Student: The target is a Roadblock/LC7 domain-containing protein from unclassified Nitrososphaerota.

Its sequence is: MLEVPKNIEPGFFCDKSILEHGIEFIGLINKRGRMEGAIFNNDINLTGERKEMYMMELRLQSSMQSDFDSELGPVSYNVTERGKSKFVSILNFPYIVLAIMKKSKDHIAVIGKIKTALRNFQNFNQESTVQKSGQV

The starting minibinder, 79 residues long, is: MNALEQAQAIADKTEVIVSGNPELAKAARYAKREMKKFTKEVTDGDDEDLDDDQLRLLGQLYLKLLAKSLQAARERMKQ

Predicted starting complex, target first:
Amino acid sequence: MLEVPKNIEPGFFCDKSILEHGIEFIGLINKRGRMEGAIFNNDINLTGERKEMYMMELRLQSSMQSDFDSELGPVSYNVTERGKSKFVSILNFPYIVLAIMKKSKDHIAVIGKIKTALRNFQNFNQESTVQKSGQV
Amino acid sequence: MNALEQAQAIADKTEVIVSGNPELAKAARYAKREMKKFTKEVTDGDDEDLDDDQLRLLGQLYLKLLAKSLQAARERMKQ
């Protein structure tokens, strides 16, 4: 039943079923450090200016890491293990996808699911753009 | 001056103030370079102007990076 383009949450790249892979929170951070969309069972435990500063710090981290791209290659993702959870930031220019999961979850498998959803969404947008330009 | 321009001015003055100390000067230049790069990334190819809240956050982040970089340099000098 689910048609990928029609079931995508507004302002996001996938539907709520992504949470079934062990994701407690997943959000899309634009290059200005703003959360453009999020899907969650439990919201990130940050509010107001603290949340915005955190998002901007993730963007700055990505920027500083890219200083070594010519030597070491681009960063694919970061994993930060905290007291109760793992914070995964997936770099998919111009966005960062932030996913929060329990420490026991296999973050490699979860990242794979997220990358698949991102790839499918990007293909849909490219196909839609071609249709608008009169190409079939 | 907006908050980001104020932070840039503080960073410029800081670099002058510490210019006689190689480790501190290097830290100030590093923070300036990284924030110039980051600010360009945030604004490049975007038709939207930064609003006052975004400028304030960038300014705060700039000053935080400057302070942290200088602190790390001071700790290295103790070794």

What is the site like?

Tutor: It is a helical surface where target M53, M56, L60 and M64 lie among acidic E49, E52, E57 and D67, along with R59, S63 and S66. A target loop adds basic K31, R32 and R34. The binder faces it with its second and third helices and the loop between them. Every structure and effect here is computed rather than measured. Each variant is compared with the baseline, the best design so far.

Student: What do R56M and L57F do in the third helix?

Tutor: Their predicted effect is negative. Methionine cannot keep binder R56's salt bridge to target E49. Phenylalanine rests against target E49 and E52, where leucine met E52 and M53, and binder L58 loses target M56. Either lost charge or added bulk could be responsible.

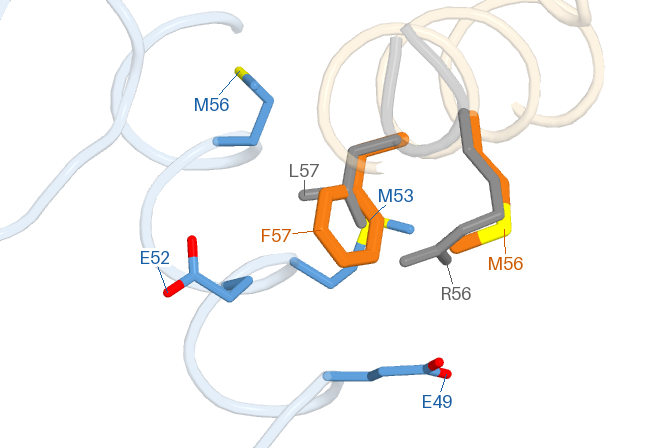
R56M and L57F beside target E49, E52, M53 and M56, with old side chains gray, new ones orange and target residues blue. Throughout, dashed lines are the polar contacts of just the one model drawn; the text goes by what most predictions agree on, which may be fewer bonds.

Student: And E41D in the second helix, with L58T in the third?

Tutor: This variant comes out negative. The shorter aspartate gives up a hydrogen bond to target S63, and threonine only grazes target M56, which leucine packed against. The binder loop also loses contacts with target R32, so the cause is not isolated.

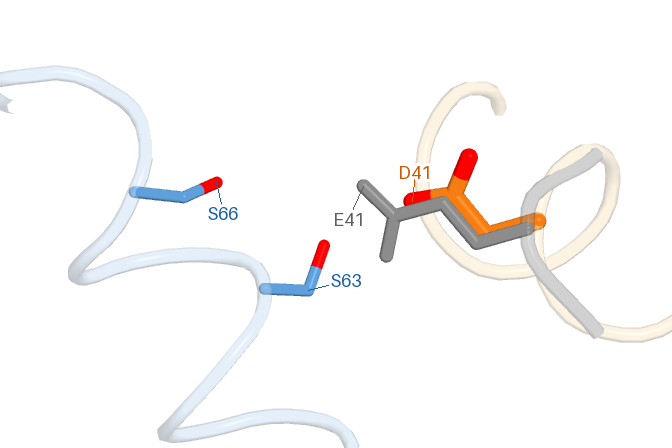
E41D with target S63 and S66.

Student: What about K37E and K64H?

Tutor: The predicted effect is strongly negative. In the second helix, binder K37 hydrogen-bonds to target S66 and the S63 backbone and pairs with D67; in the third, K64 pairs with target E57. The variant cannot be placed reliably, so its contacts are unknown. Removing two positive charges that face acids, and reversing one, is a plausible cause.

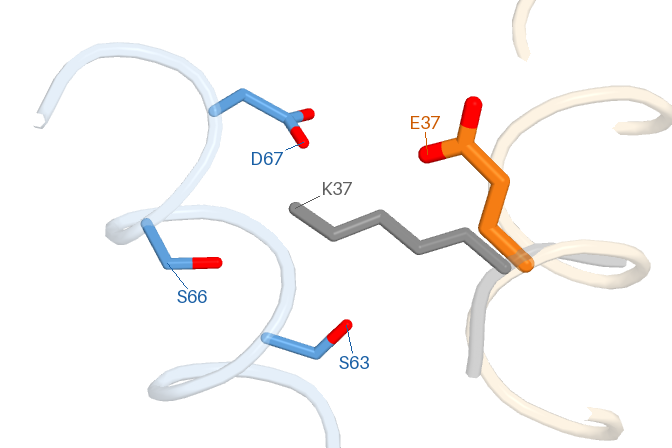
K37E with target S63, S66 and D67.

Student: How do M35Y and K37Y fare?

Tutor: They have a negative predicted effect. Binder position 35 loses its hold on target L60, and Y37 merely brushes target S63 and S66. New packing elsewhere on target M64 apparently cannot make up for these losses.

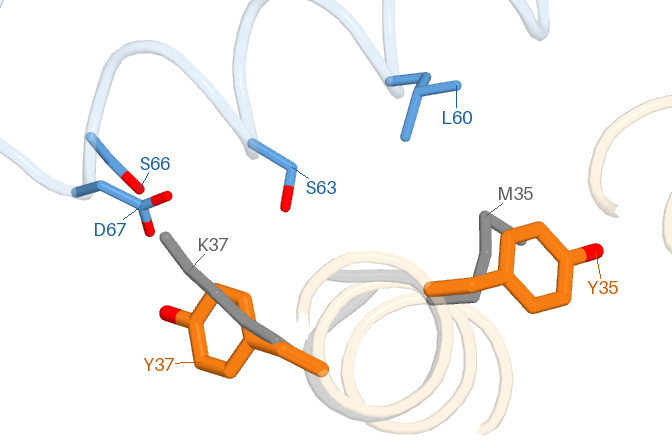
M35Y and K37Y with target L60, S63, S66 and D67.

Student: What happens with E48K in the loop, plus L58D?

Tutor: The prediction is about unchanged. Lysine drops E48's salt bridge and backbone hydrogen bond to target R32, and aspartate hardly reaches target M56. Meanwhile binder Q54 engages target R32 and binder E41 pairs with target R59, perhaps compensating. Leucine at 58 therefore seems dispensable here. Neither swap is kept.

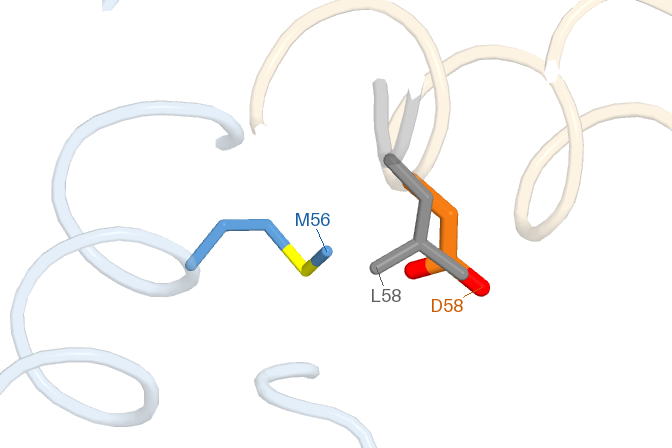
L58D with target M56.

Student: And D44E alone, also in the loop?

Tutor: Its predicted effect is neutral. The backbone hydrogen bond from binder D44 to target K31 fades to a glancing contact, suggesting that this bond contributes little.

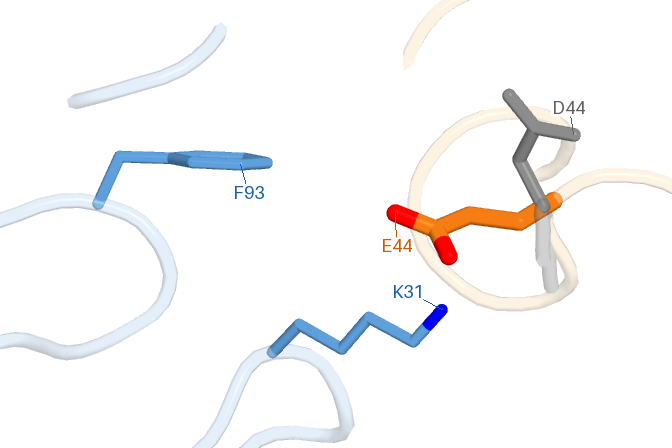
D44E with target K31 and F93.

Student: What of K37N with Q54D?

Tutor: The effect is predicted to be negative. In the third helix, D54 trades packing on target R34 for salt bridges to R32 and R34. But the short, uncharged N37 loses lysine's bonds and scarcely meets target D67. Each variant replacing K37 has fared poorly, which points to that lysine, though each carries a second swap.

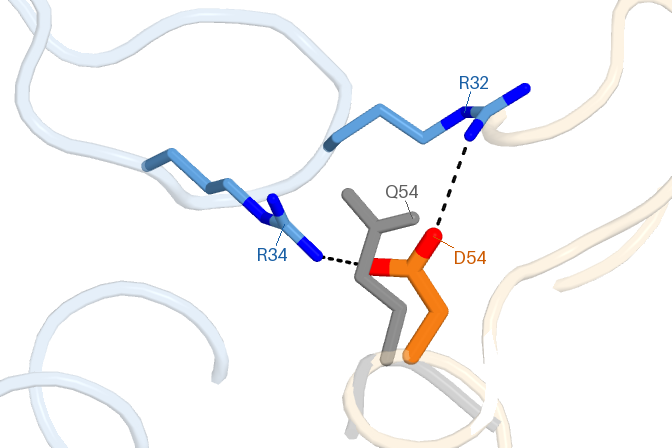
Q54D with target R32 and R34.

Student: What does D51Q do in the loop?

Tutor: It makes little predicted difference. The salt bridge to target R34 becomes a hydrogen bond, while binder D53 takes up a salt bridge with that arginine. Neighboring acids may cover for one another.

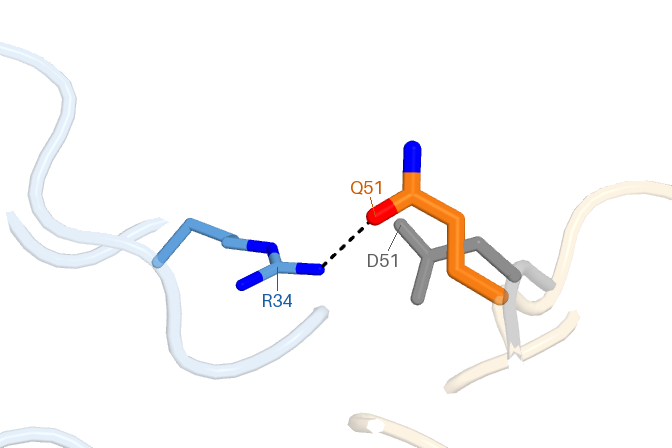
D51Q with target R34.

Student: And T43I, at the end of the second helix, with D51S?

Tutor: Again the predicted effect is neutral. Isoleucine gains only a faint touch on target R32. Serine lets go of target R34, which now hydrogen-bonds to binder Q54. The starting design remains the baseline.

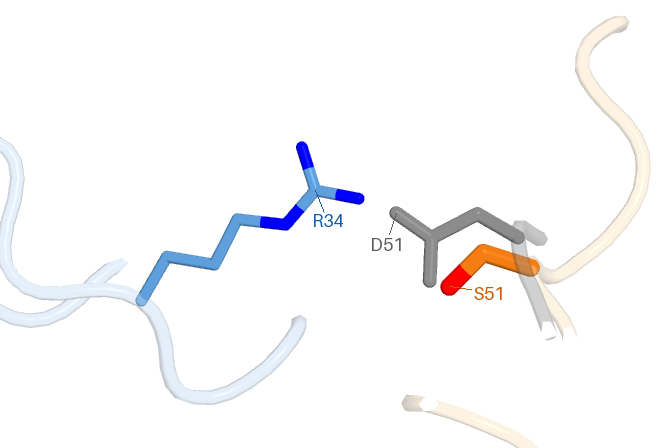
D51S with target R34.

Student: How about L57V and Q60K in the third helix?

Tutor: The predicted effect is positive, and both swaps enter the baseline. Valine keeps leucine's contacts with target E52 and M53 and adds M56. Lysine still lies against target M53, as glutamine did, and now packs and forms a salt bridge with E49. Its long carbon stem and charged tip seem suited to a methionine beside an acid, but neither swap can be credited alone.

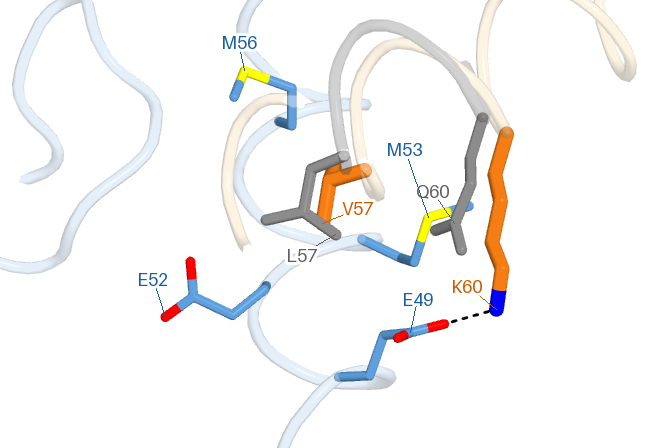
L57V and Q60K with target E49, E52, M53 and M56.

Student: What follows from E34N and F38L in the second helix?

Tutor: This pair is positive in the prediction and is carried forward. Binder E34 sat near the like-charged target D67; asparagine removes that charge and settles against target M64. Leucine retains phenylalanine's packing on target M56, R59 and L60, though not S63, and binder L61 regains target L60. Less repulsion, an easier fit, or both may explain it.

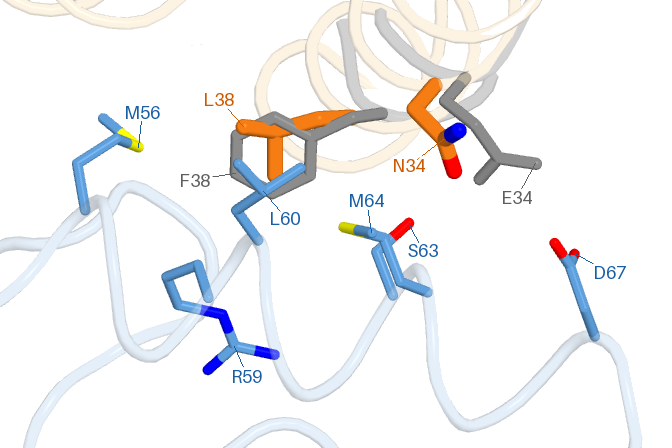
E34N and F38L with target M56, R59, L60, S63, M64 and D67.

Student: And A25V, earlier in that helix?

Tutor: Essentially no effect is predicted, so the baseline stays. Neither alanine nor valine makes a lasting target contact there.

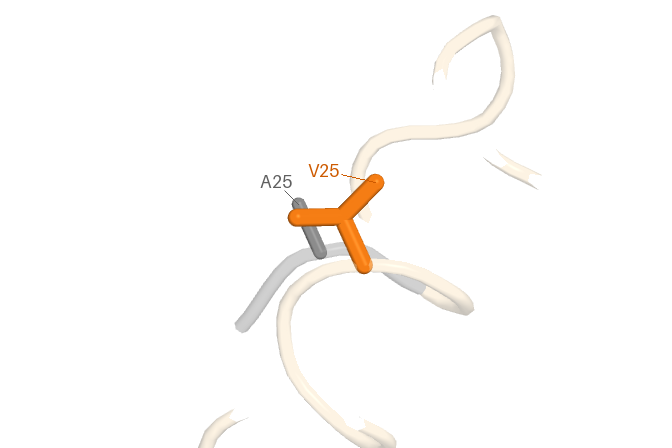
A25V, with no target residue near enough to draw.

Student: What about D49F in the loop, with K64P?

Tutor: A large negative effect is predicted. Phenylalanine exchanges D49's salt bridge to target R32 for packing and a backbone hydrogen bond. Proline loses the salt bridge to target E57, and binder L61 parts from target M53 and L60. Proline lacks the backbone hydrogen a helix relies on, so it may distort the third helix, although its share is not isolated.

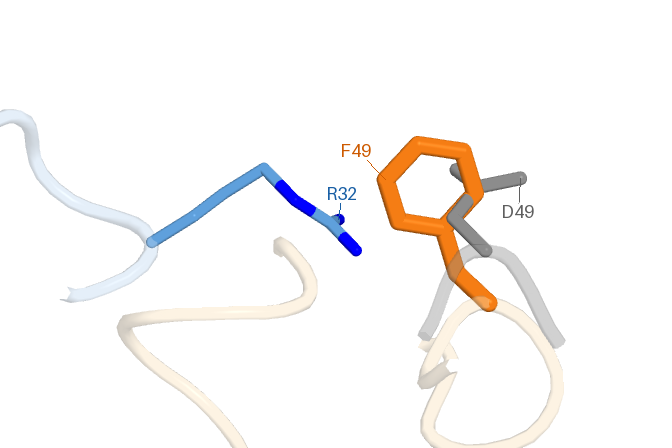
D49F with target R32.

Student: How do V57Y and L61E turn out?

Tutor: Strongly negative, with no dependable predicted arrangement of the complex. In the baseline, binder V57 and L61 both cover target M53 and M56, and L61 also meets E57 and L60. Tyrosine may crowd that space, while glutamate would bring a charge onto a greasy patch beside an acid.

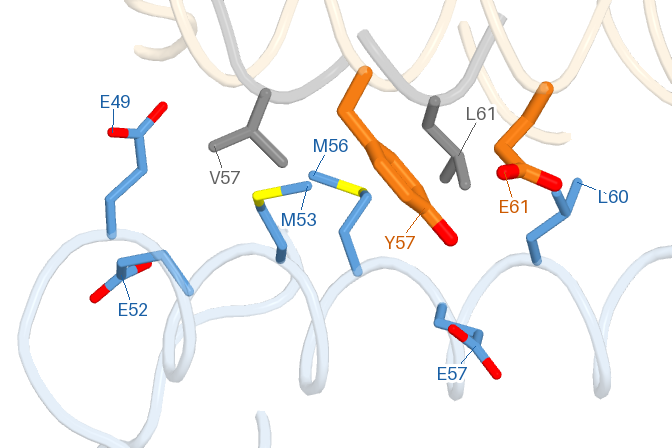
V57Y and L61E with target E49, E52, M53, M56, E57 and L60.

Student: And L65H, further along the third helix?

Tutor: Its predicted effect is positive, and it joins the baseline. Leucine only skimmed target L60, whereas histidine lies against both L60 and M64. As a lone swap it earns the credit, probably because its ring covers more of that surface.

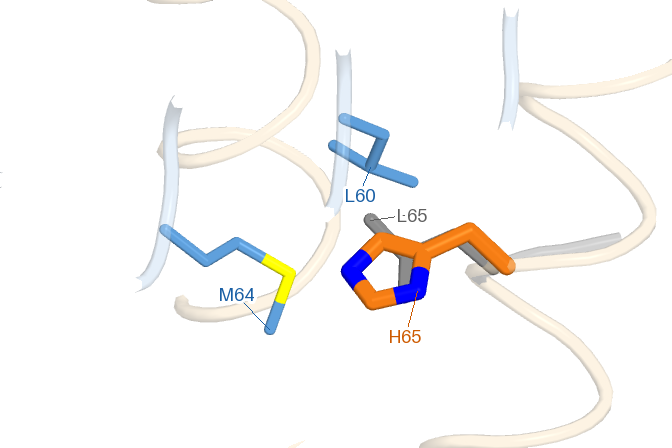
L65H with target L60 and M64.

Student: What do R33V, in the second helix, and H65F do?

Tutor: Together they have a negative predicted effect. Valine removes the salt bridge that binder R33 makes with target D67 in the baseline. Phenylalanine meets target L60 and M64 just as histidine does. The lost bridge is thus the likelier cause, though histidine's polarity could matter too.

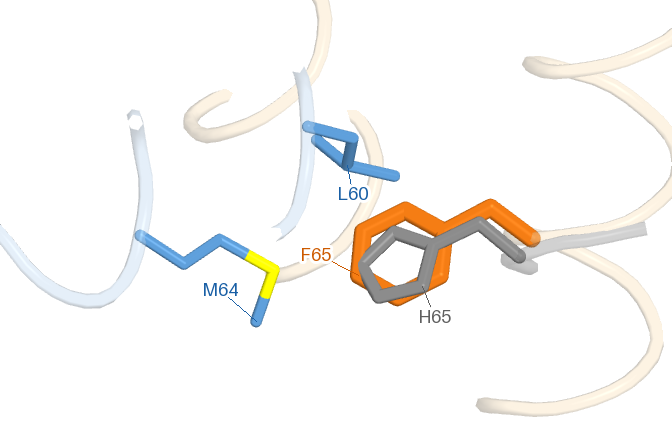
H65F with target L60 and M64.

Student: Which design is best overall?

Tutor: The one carrying E34N, F38L, L57V, Q60K and L65H. Their combined predicted effect against the start is strongly positive, and the interface is modelled with confidence.

Its sequence is: MNALEQAQAIADKTEVIVSGNPELAKAARYAKRNMKKLTKEVTDGDDEDLDDDQLRVLGKLYLKHLAKSLQAARERMKQ

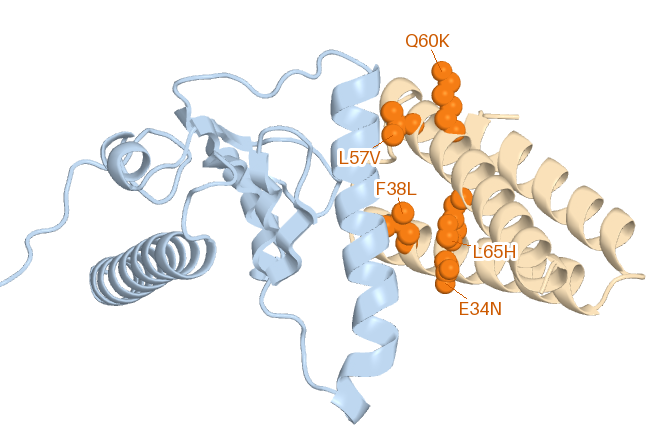
The final complex, with the target pale blue, the binder pale orange and side chains that differ from the start as orange spheres.

Student: So what does this target want from a binder?

Tutor: The predictions favor a nonpolar center of moderate bulk: binder M35, L38, V57 and L61 over target M53, M56 and L60, with H65 and an uncharged N34 reaching M64. Around it they favor long basic side chains, with binder R33 and K37 facing target D67, binder R56 and K60 facing E49, and binder K64 facing E57. Binder E41 adds a hydrogen bond to target S63. Acids in the binder loop complement target R32 and R34, but positions 44, 48 and 51 appear tolerant.

The warnings come from paired swaps, so they are inferences: the predictions disfavor stripping those basic residues, placing large aromatics at 35 or 57, putting an acid at 37 or 61, and introducing proline into the third helix.